# Nanobody mutations against a DUF1918 domain-containing protein

Target, a DUF1918 domain-containing protein (possibly a single domain of it): MSGERVGFRFTHADAVVKRNPQGRSRRGWVMEAVEQTTSRGTKMPAYRIRWRDSERPEIVLQHMLIADPDPTPPPEGVNLVPPAPKA

Starting nanobody, numbered sequentially like the target: QVQLQESGGGLVQPGGSLRLSCAASGSSISGYDVGWYRQPPGKQREWVATIITAGLTDYADSVKGRFAISRDNAKNTVYLQMNDLKPEDTAVYYCNAVDKYGDSWGQGTQVTVSS

Here is the predicted structure of the unmutated complex.
Amino acid sequence: MSGERVGFRFTHADAVVKRNPQGRSRRGWVMEAVEQTTSRGTKMPAYRIRWRDSERPEIVLQHMLIADPDPTPPPEGVNLVPPAPKA
Amino acid sequence: QVQLQESGGGLVQPGGSLRLSCAASGSSISGYDVGWYRQPPGKQREWVATIITAGLTDYADSVKGRFAISRDNAKNTVYLQMNDLKPEDTAVYYCNAVDKYGDSWGQGTQVTVSS
């Protein structure tokens, strides 16, 4: 089924928190939604995240994220344009 | 708000099996990504497995091939079948149901793998 979509919860520029069960959370903004293939070949909803504390984006599975309960806009100079558009 | 209660923990010998249950109330479990996490003694809580709303599953490398997560929407319950258990699987196991706005945790169930 080529049109089957995993349900995405977040969109570009949404402020999100990567959940950390120990209570230290990492915060960032969504650059784009992606489908991540797991090592078992399963396509899972994921996002490229621009972290507040790092310029290197990271792919994070959706189930590891929630909306930031204290959202802030990206600071001056932070670029959320994804590094490559979907081919 | 979804409320979660884990059950099925216990003491088991290495190589044994257990099935954990995460029973949901207050909401349908089918609306959440549901995960199992564990906290070994003296260690940080770590992710184990997730079943998302679409029914797709993912696993931590340390449990791949030994654990299986499943969902029974009619019983409003998510399961973790744990096979070939090892001493390093000893932990309190928590289930977690997450949506866009937040997550809910169960109270945990103890699994002890010891000879």
């Amino acid at each position: 089924m080529s049109g089957e979509r995993v349900g995405f919860r977040f969109t570009h520029a949404d402020a999100v928190v990567k959940r950390n069960p120990q209570g230290r959370s990492r915060r960032g903004w969504v650059m784009e939604a992606v489908e991540q293939t797991t090592s078992r070949g399963t396509k899972m909803p994921a996002y490229r995240i621009r972290w507040r504390d790092s310029e290197r984006p990271e792919i994070v599975l959706q189930h590891m994220l929630i909306a930031d309960p204290d959202p802030t806009p990206p600071p001056e100079g932070v670029n959320l344009v994804p590094p490559a558009p979907k081919a | 708000q979804v409320q979660l209660q884990e059950s099925g923990g216990g003491l088991v010998q290495p190589g044994g099996s257990l099935r954990l249950s995460c029973a949901a109330s207050g909401s349908s479990i089918s609306g959440y990504d549901v995960g199992w996490y564990r906290q070994p003694p003296g260690k940080q809580r770590e992710w184990v497995a997730t079943i998302i709303t679409a029914g797709l599953t993912d696993y931590a490398d340390s449990v791949k091939g030994r654990f299986a997560i499943s969902r029974d929407n009619a019983k409003n319950t998510v399961y973790l079948q744990m096979n070939d258990l090892k001493p390093e699987d000893t932990a309190v196991y928590y289930c977690n149901a997450v949506d866009k706005y937040g997550d809910s945790w169960g109270q945990g169930t103890q699994v002890t793998v010891s000879s």

Structures and binding effects alike are computed by a model, not measured.

## Round 1: V98D and D99Y

With V98D and D99Y in CDR3, the nanobody scores far below the starting design, which remains the incumbent. Its Val98 packs against target Arg19 and His63 and forms a backbone hydrogen bond to target Arg9, while its Asp99 only grazes the target. The variant has no reliable pose. Burying a charge at 98 could be costly, but the mutations cannot be separated.

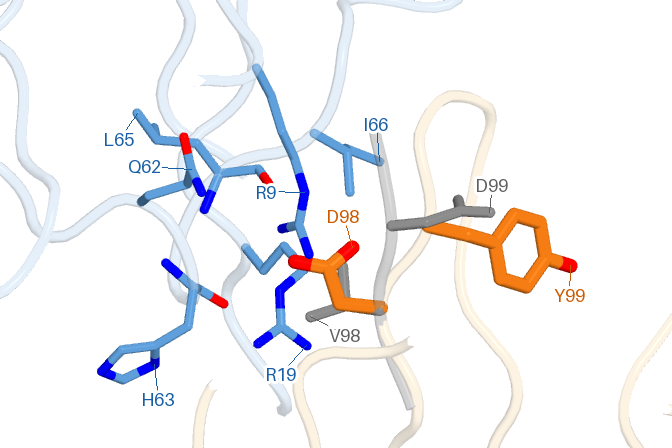
V98D and D99Y overlaid on the earlier pose near target Arg9, Arg19 and His63, with old side chains gray, new ones orange and target residues blue. Only one of the repeated predictions is pictured each time, with dashes for its possible hydrogen bonds; some don't hold up in repeat predictions, and the text doesn't count them.

## Round 2: D58T and D103E

D58T and D103E are expected to help, and both enter the incumbent. In CDR2, Asp58 packs against target Thr38, whereas Thr58 meets target Met44, plausibly a better neighbor for an uncharged side chain. In CDR3, the longer Glu103 keeps the salt bridge to target Arg19 and adds packing against it. Either could supply the gain.

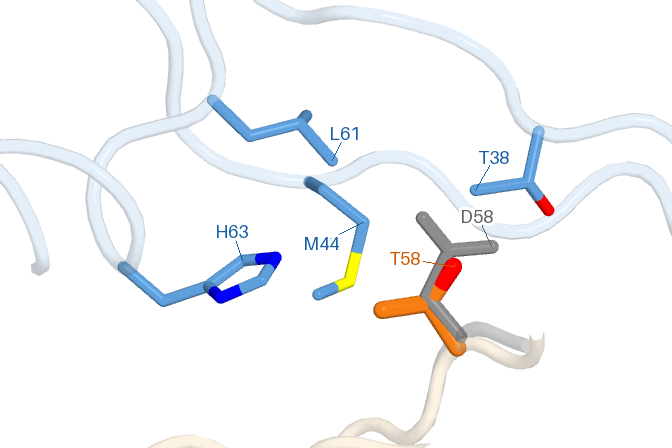
D58T with target Thr38, Met44, Leu61 and His63.

## Round 3: N96E and V98W

N96E with V98W is far less likely to bind, by the model, and is discarded. Nanobody Asn96 hydrogen-bonds to target Arg19, and neighboring Val98 packs on that same arginine. Two larger side chains may crowd this spot, though the model cannot place the variant with confidence.

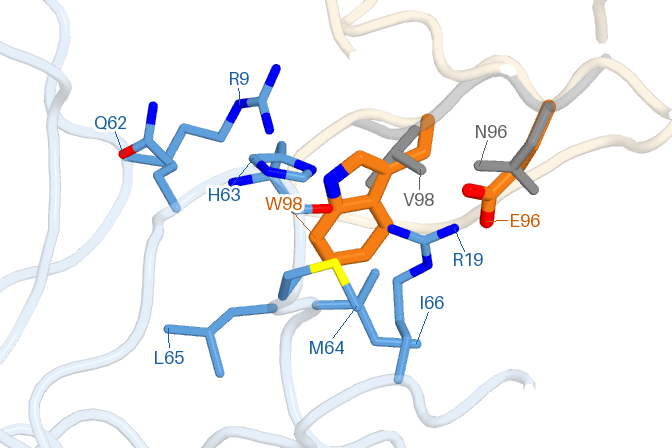
N96E and V98W overlaid on the earlier pose near target Arg9, Arg19 and His63.

## Round 4: T58E and V98D

The predicted effect of T58E and V98D is strongly negative, so the incumbent stands. Carboxylates replace the side chains packing on target Met44 and Arg19, respectively, and no dependable pose emerges. Asp98 now appears in two poor variants, which makes it a suspect without isolating it.

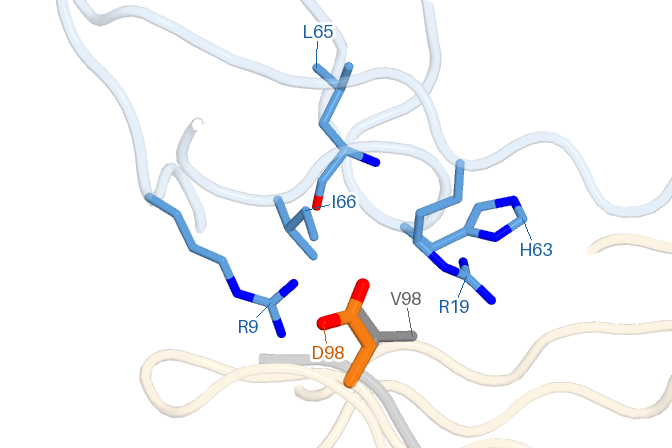
V98D overlaid on the earlier pose near target Arg9, Arg19 and His63.

## Round 5: T50P

T50P, in CDR2, is far inferior by the score and is dropped. Nanobody Thr50 both packs on and hydrogen-bonds to target His63. Proline has neither a hydroxyl nor a backbone NH, so it probably removes that bond and may distort the strand. The variant's placement is uncertain.

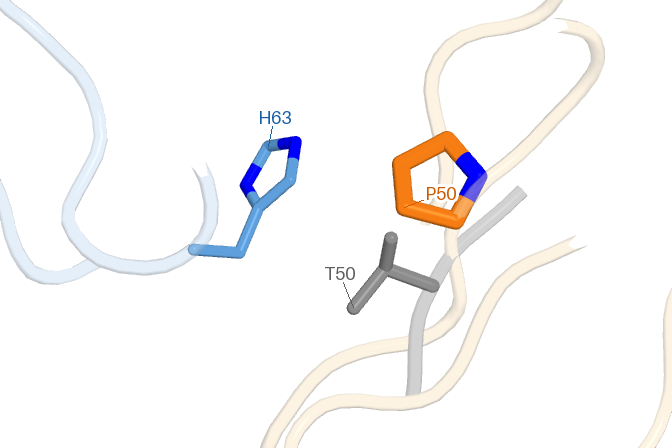
T50P beside target His63.

## Round 6: L56F and K100R

L56F and K100R together are expected to hurt badly, and neither is kept. Leu56 in CDR2 rests against target Thr42 and Met44. Lys100 in CDR3 packs on target Phe10 and shares a backbone hydrogen bond with target Ala67. Both replacements are bulkier, but without a trustworthy pose this round cannot assign blame.

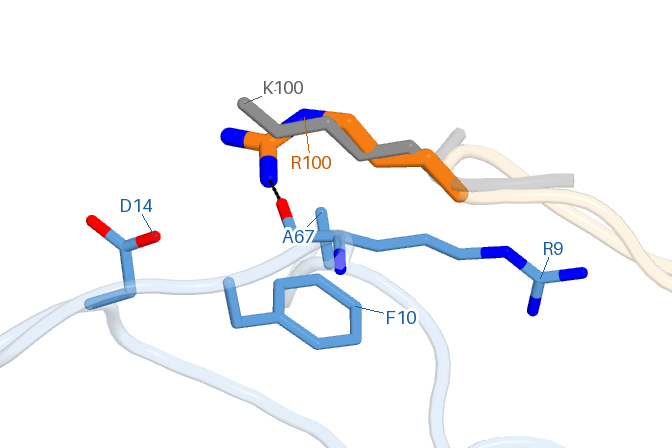
K100R with target Arg9, Phe10, Asp14 and Ala67.

## Round 7: T58H and N96D

T58H with N96D scores below the incumbent and is set aside. Nanobody position 58 trades target Met44 for target Thr38 and Leu61, while Asp96 turns the hydrogen bond to target Arg19 into a salt bridge. That bridge may add little when nanobody Glu103 already pairs with the arginine, or losing the methionine contact may outweigh it.

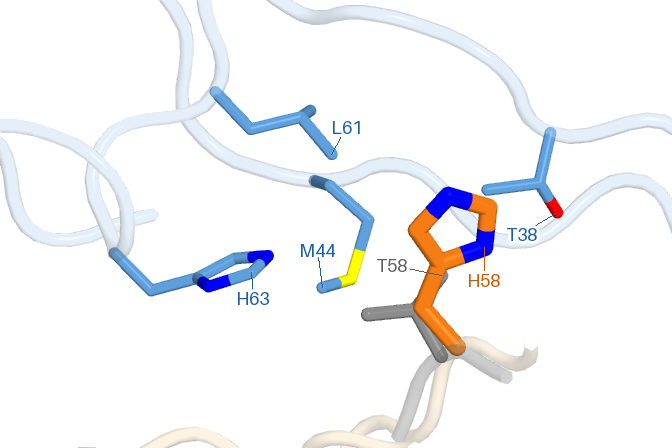
T58H with target Thr38, Met44, Leu61 and His63.

## Round 8: D33E and K100D

For D33E and K100D, the predicted effect is sharply negative; the incumbent is unchanged. Asp33 in CDR1 forms a salt bridge with target Arg9 and packs on target His63, a geometry that a longer acid may not fit. Asp100 reverses a charge and shortens the chain lying against target Phe10. No credible pose shows which matters more.

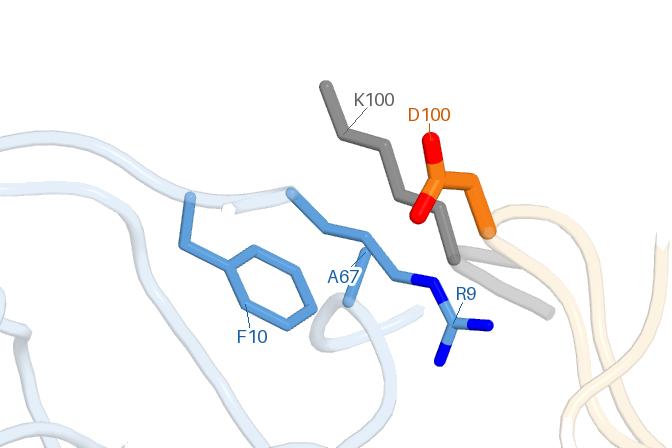
K100D overlaid on the earlier pose near target Arg9, Phe10 and Ala67.

## Round 9: D33Y and Y101S

D33Y with Y101S is much less likely to bind, by the model, and is rejected. Tyrosine at 33 cannot make the salt bridge to target Arg9. Serine at 101 removes a CDR3 ring that only brushes target Ile66. The variant lacks a convincing pose, and either change could be responsible.

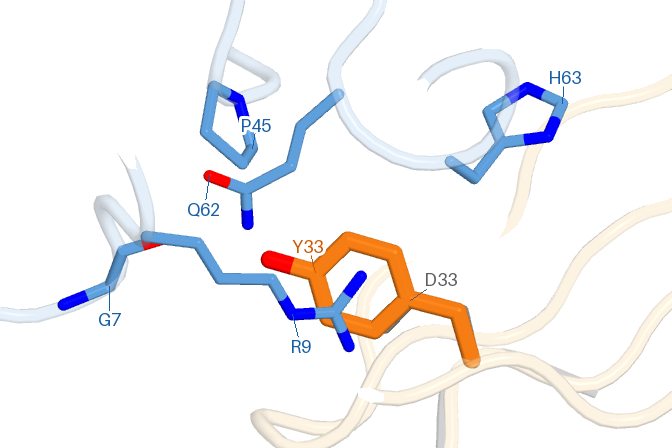
D33Y overlaid on the earlier pose near target Arg9, Pro45 and His63.

## Round 10: Y101V

Y101V alone scores far below the incumbent, which stays. The faint contact between nanobody Tyr101 and target Ile66 does not explain why the variant has no reliable pose. Perhaps the ring supports the shape of CDR3. The result also cautions against blaming the previous round entirely on D33Y.

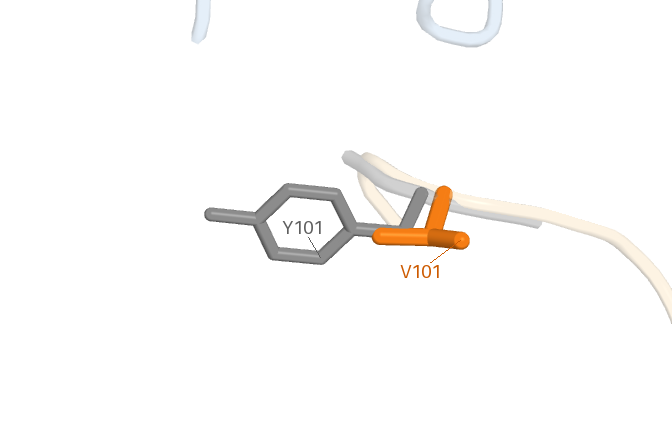
Y101V, with no target residue close enough to be drawn.

## Round 11: G31T and Y32N

G31T and Y32N are expected to hurt severely and are not retained. Both CDR1 positions skim target Arg9 before and after mutation, so the contacts offer no explanation. An effect on the loop that presents nanobody Asp33 is one possibility.

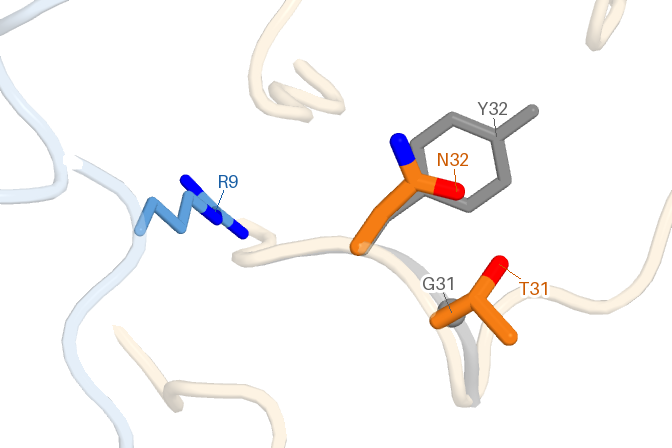
G31T and Y32N near target Arg9.

## Round 12: T57S and D99N

The T57S and D99N variant is inferior by the score, leaving the incumbent in place. In CDR2, Ser57 gives up threonine's slight contact with target Thr42 and Met44. Nanobody Asn99 stays as marginal as aspartate near target Arg9, Leu65 and Ile66, but lacks its charge. Framework Lys64 also loses its hydrogen bond to target Ser39. Any of these losses could contribute.

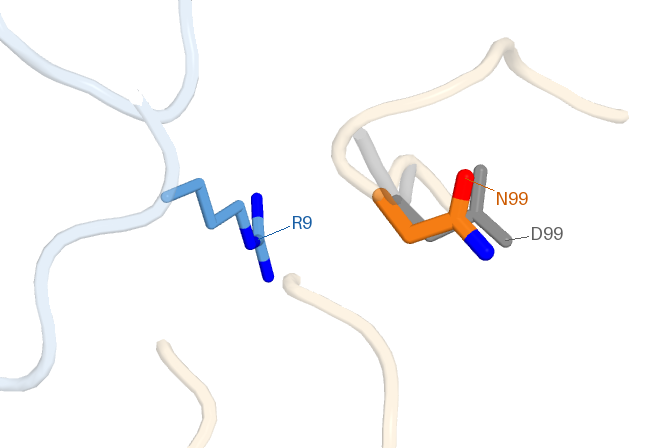
D99N near target Arg9.

## Round 13: G31L and T58V

G31L with T58V is more likely to bind, by the model, and becomes the incumbent. Nanobody Val58 packs on target Thr38 as well as Met44; replacing threonine's hydroxyl with a methyl plausibly suits this partly nonpolar patch. Nanobody Leu31 makes no lasting contact, unlike the glycine that grazed target Arg9, though it could act indirectly. The gain comes despite losing the backbone hydrogen bond from nanobody Val98 to target Arg9.

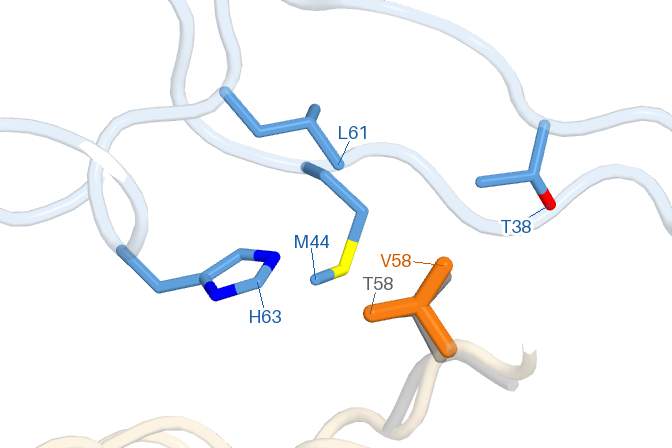
T58V with target Thr38, Met44, Leu61 and His63.

## Round 14: D99E

The predicted effect of D99E is positive, and it joins the incumbent. Nanobody Glu99 still only brushes target Arg9 and Ile66, and aspartate's faint contact with target Leu65 disappears. These contacts do not account for the gain. A longer acid might sit more favorably near the arginine, but no salt bridge is modelled.

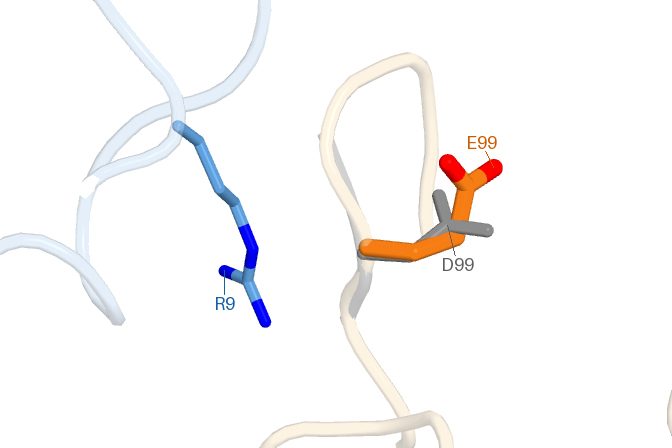
D99E near target Arg9.

## Round 15: T53W and K100L

T53W with K100L scores far below the incumbent and is abandoned. Thr53 in CDR2 lies just within reach of target Arg9, where tryptophan adds considerable bulk. Nanobody Lys100 by now packs on target Arg9 and Phe10 and hydrogen-bonds to the backbones of target Arg9 and Ala67. Leucine lacks its polar tip. The variant's pose is unresolved, as is each mutation's share.

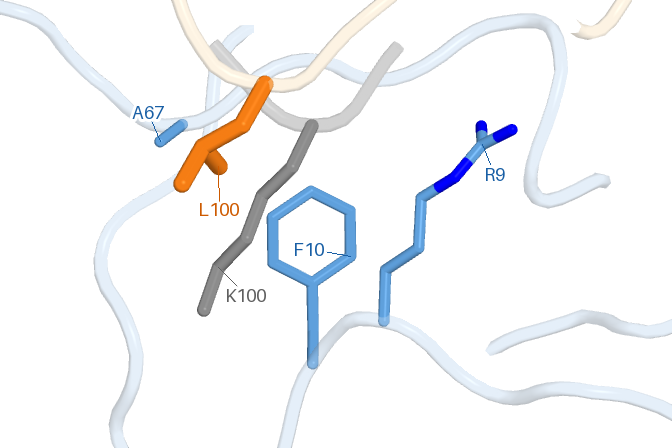
K100L overlaid on the earlier pose near target Arg9, Phe10 and Ala67.

## Round 16: K100F

By the model, K100F is far less likely to bind, so lysine stays. An aromatic ring might seem suited to target Phe10, but it cannot replace lysine's hydrogen bond to the backbone of target Arg9, and no confident placement results. This site probably needs a slender chain ending in a hydrogen-bond donor.

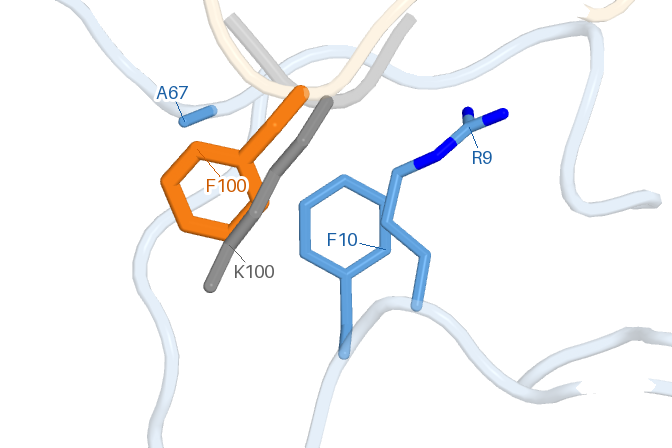
K100F with target Arg9, Phe10 and Ala67.

## Round 17: N96V and Y101F

N96V and Y101F are expected to hurt and are not carried forward. Nanobody Val96 loses asparagine's hydrogen bond to target Arg19 and scarcely reaches it. Nanobody Phe101 packs on target Ala67, as the incumbent's tyrosine now does. The lost bond is the likelier cause, although the missing tyrosine hydroxyl could also matter.

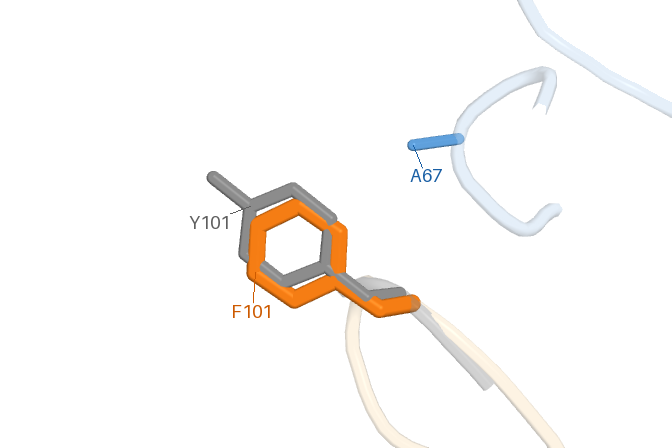
Y101F beside target Ala67.

## Round 18: V98I

V98I is inferior by the score, and the incumbent keeps valine. Both side chains pack on target Arg19, so the contacts leave the decline unexplained. A tight space with little room for another carbon would fit this result and the poor variant carrying Trp98.

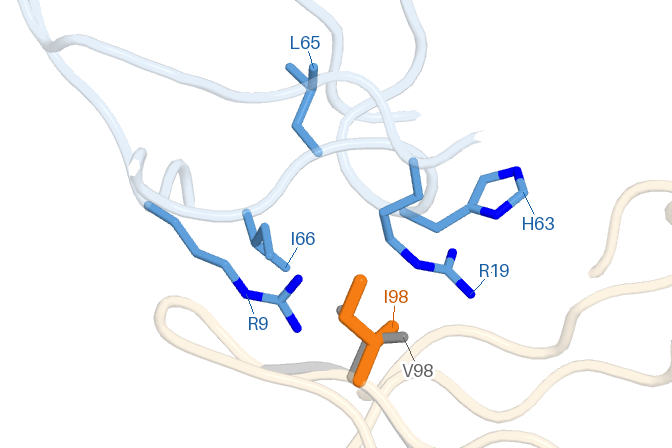
V98I with target Arg9, Arg19, His63, Leu65 and Ile66.

## Round 19: L56F

L56F alone scores about level with the incumbent and is not adopted. Nanobody Phe56 retains packing on target Thr42 but loses target Met44. This tolerance points toward K100R as the trouble in round 6, although the background has since changed.

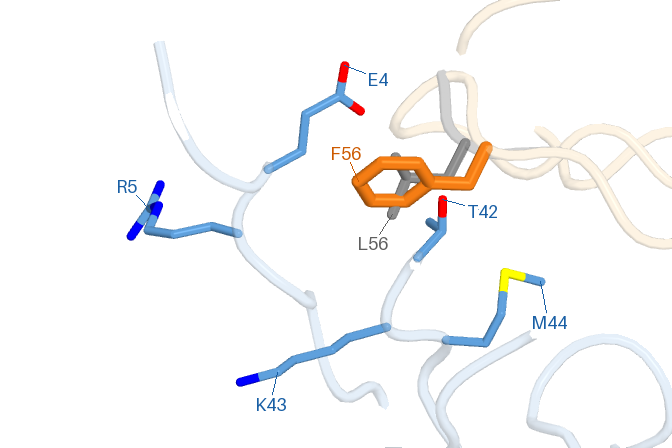
L56F with target Thr42, Lys43 and Met44.

## The resulting design

The best design is the round 14 incumbent, carrying G31L, D58V, D99E and D103E. It scores far above the start, and its predicted interface is moderately confident.

Final sequence: QVQLQESGGGLVQPGGSLRLSCAASGSSISLYDVGWYRQPPGKQREWVATIITAGLTVYADSVKGRFAISRDNAKNTVYLQMNDLKPEDTAVYYCNAVEKYGESWGQGTQVTVSS

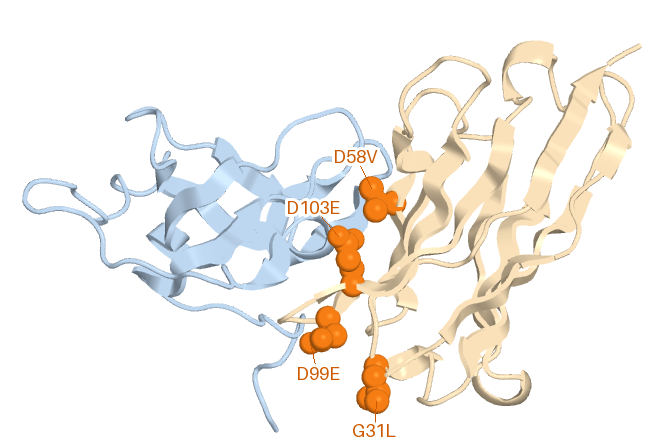
The final complex, with the target pale blue, the nanobody pale orange and side chains that differ from the start as orange spheres.

## What this target wants from a binder

The predictions favor closely fitted partners for two target arginines. Target Arg9 takes a salt bridge from nanobody Asp33 and a backbone hydrogen bond from nanobody Lys100, which also contacts target Phe10 and Ala67. Target Arg19 takes a salt bridge from nanobody Glu103, hydrogen bonds from nanobody Asn96 and framework Tyr37, and packing from a compact Val98. Glutamate is preferred to aspartate at nanobody position 99, for unclear reasons.

Elsewhere, the model favors a small hydrogen-bonding Thr50 against target His63, alongside framework Trp47. Nonpolar nanobody Ile52, Leu56 and Val58 cover target Met44 and its neighbors, with phenylalanine tolerated at 56. Framework Gln44, Arg45 and Lys64 add contacts to target Gln22, Pro21 and Ser39, respectively, but are untested.

In the nanobody, the predictions argue against proline at 50, extra bulk at 98, phenylalanine at 100 and valine in place of the ring at 101. Every variant replacing Asp33, Asn96 or Lys100 scores lower, even with similar chemistry, though most carry a second mutation. Light contact is no guarantee that a position can be changed freely.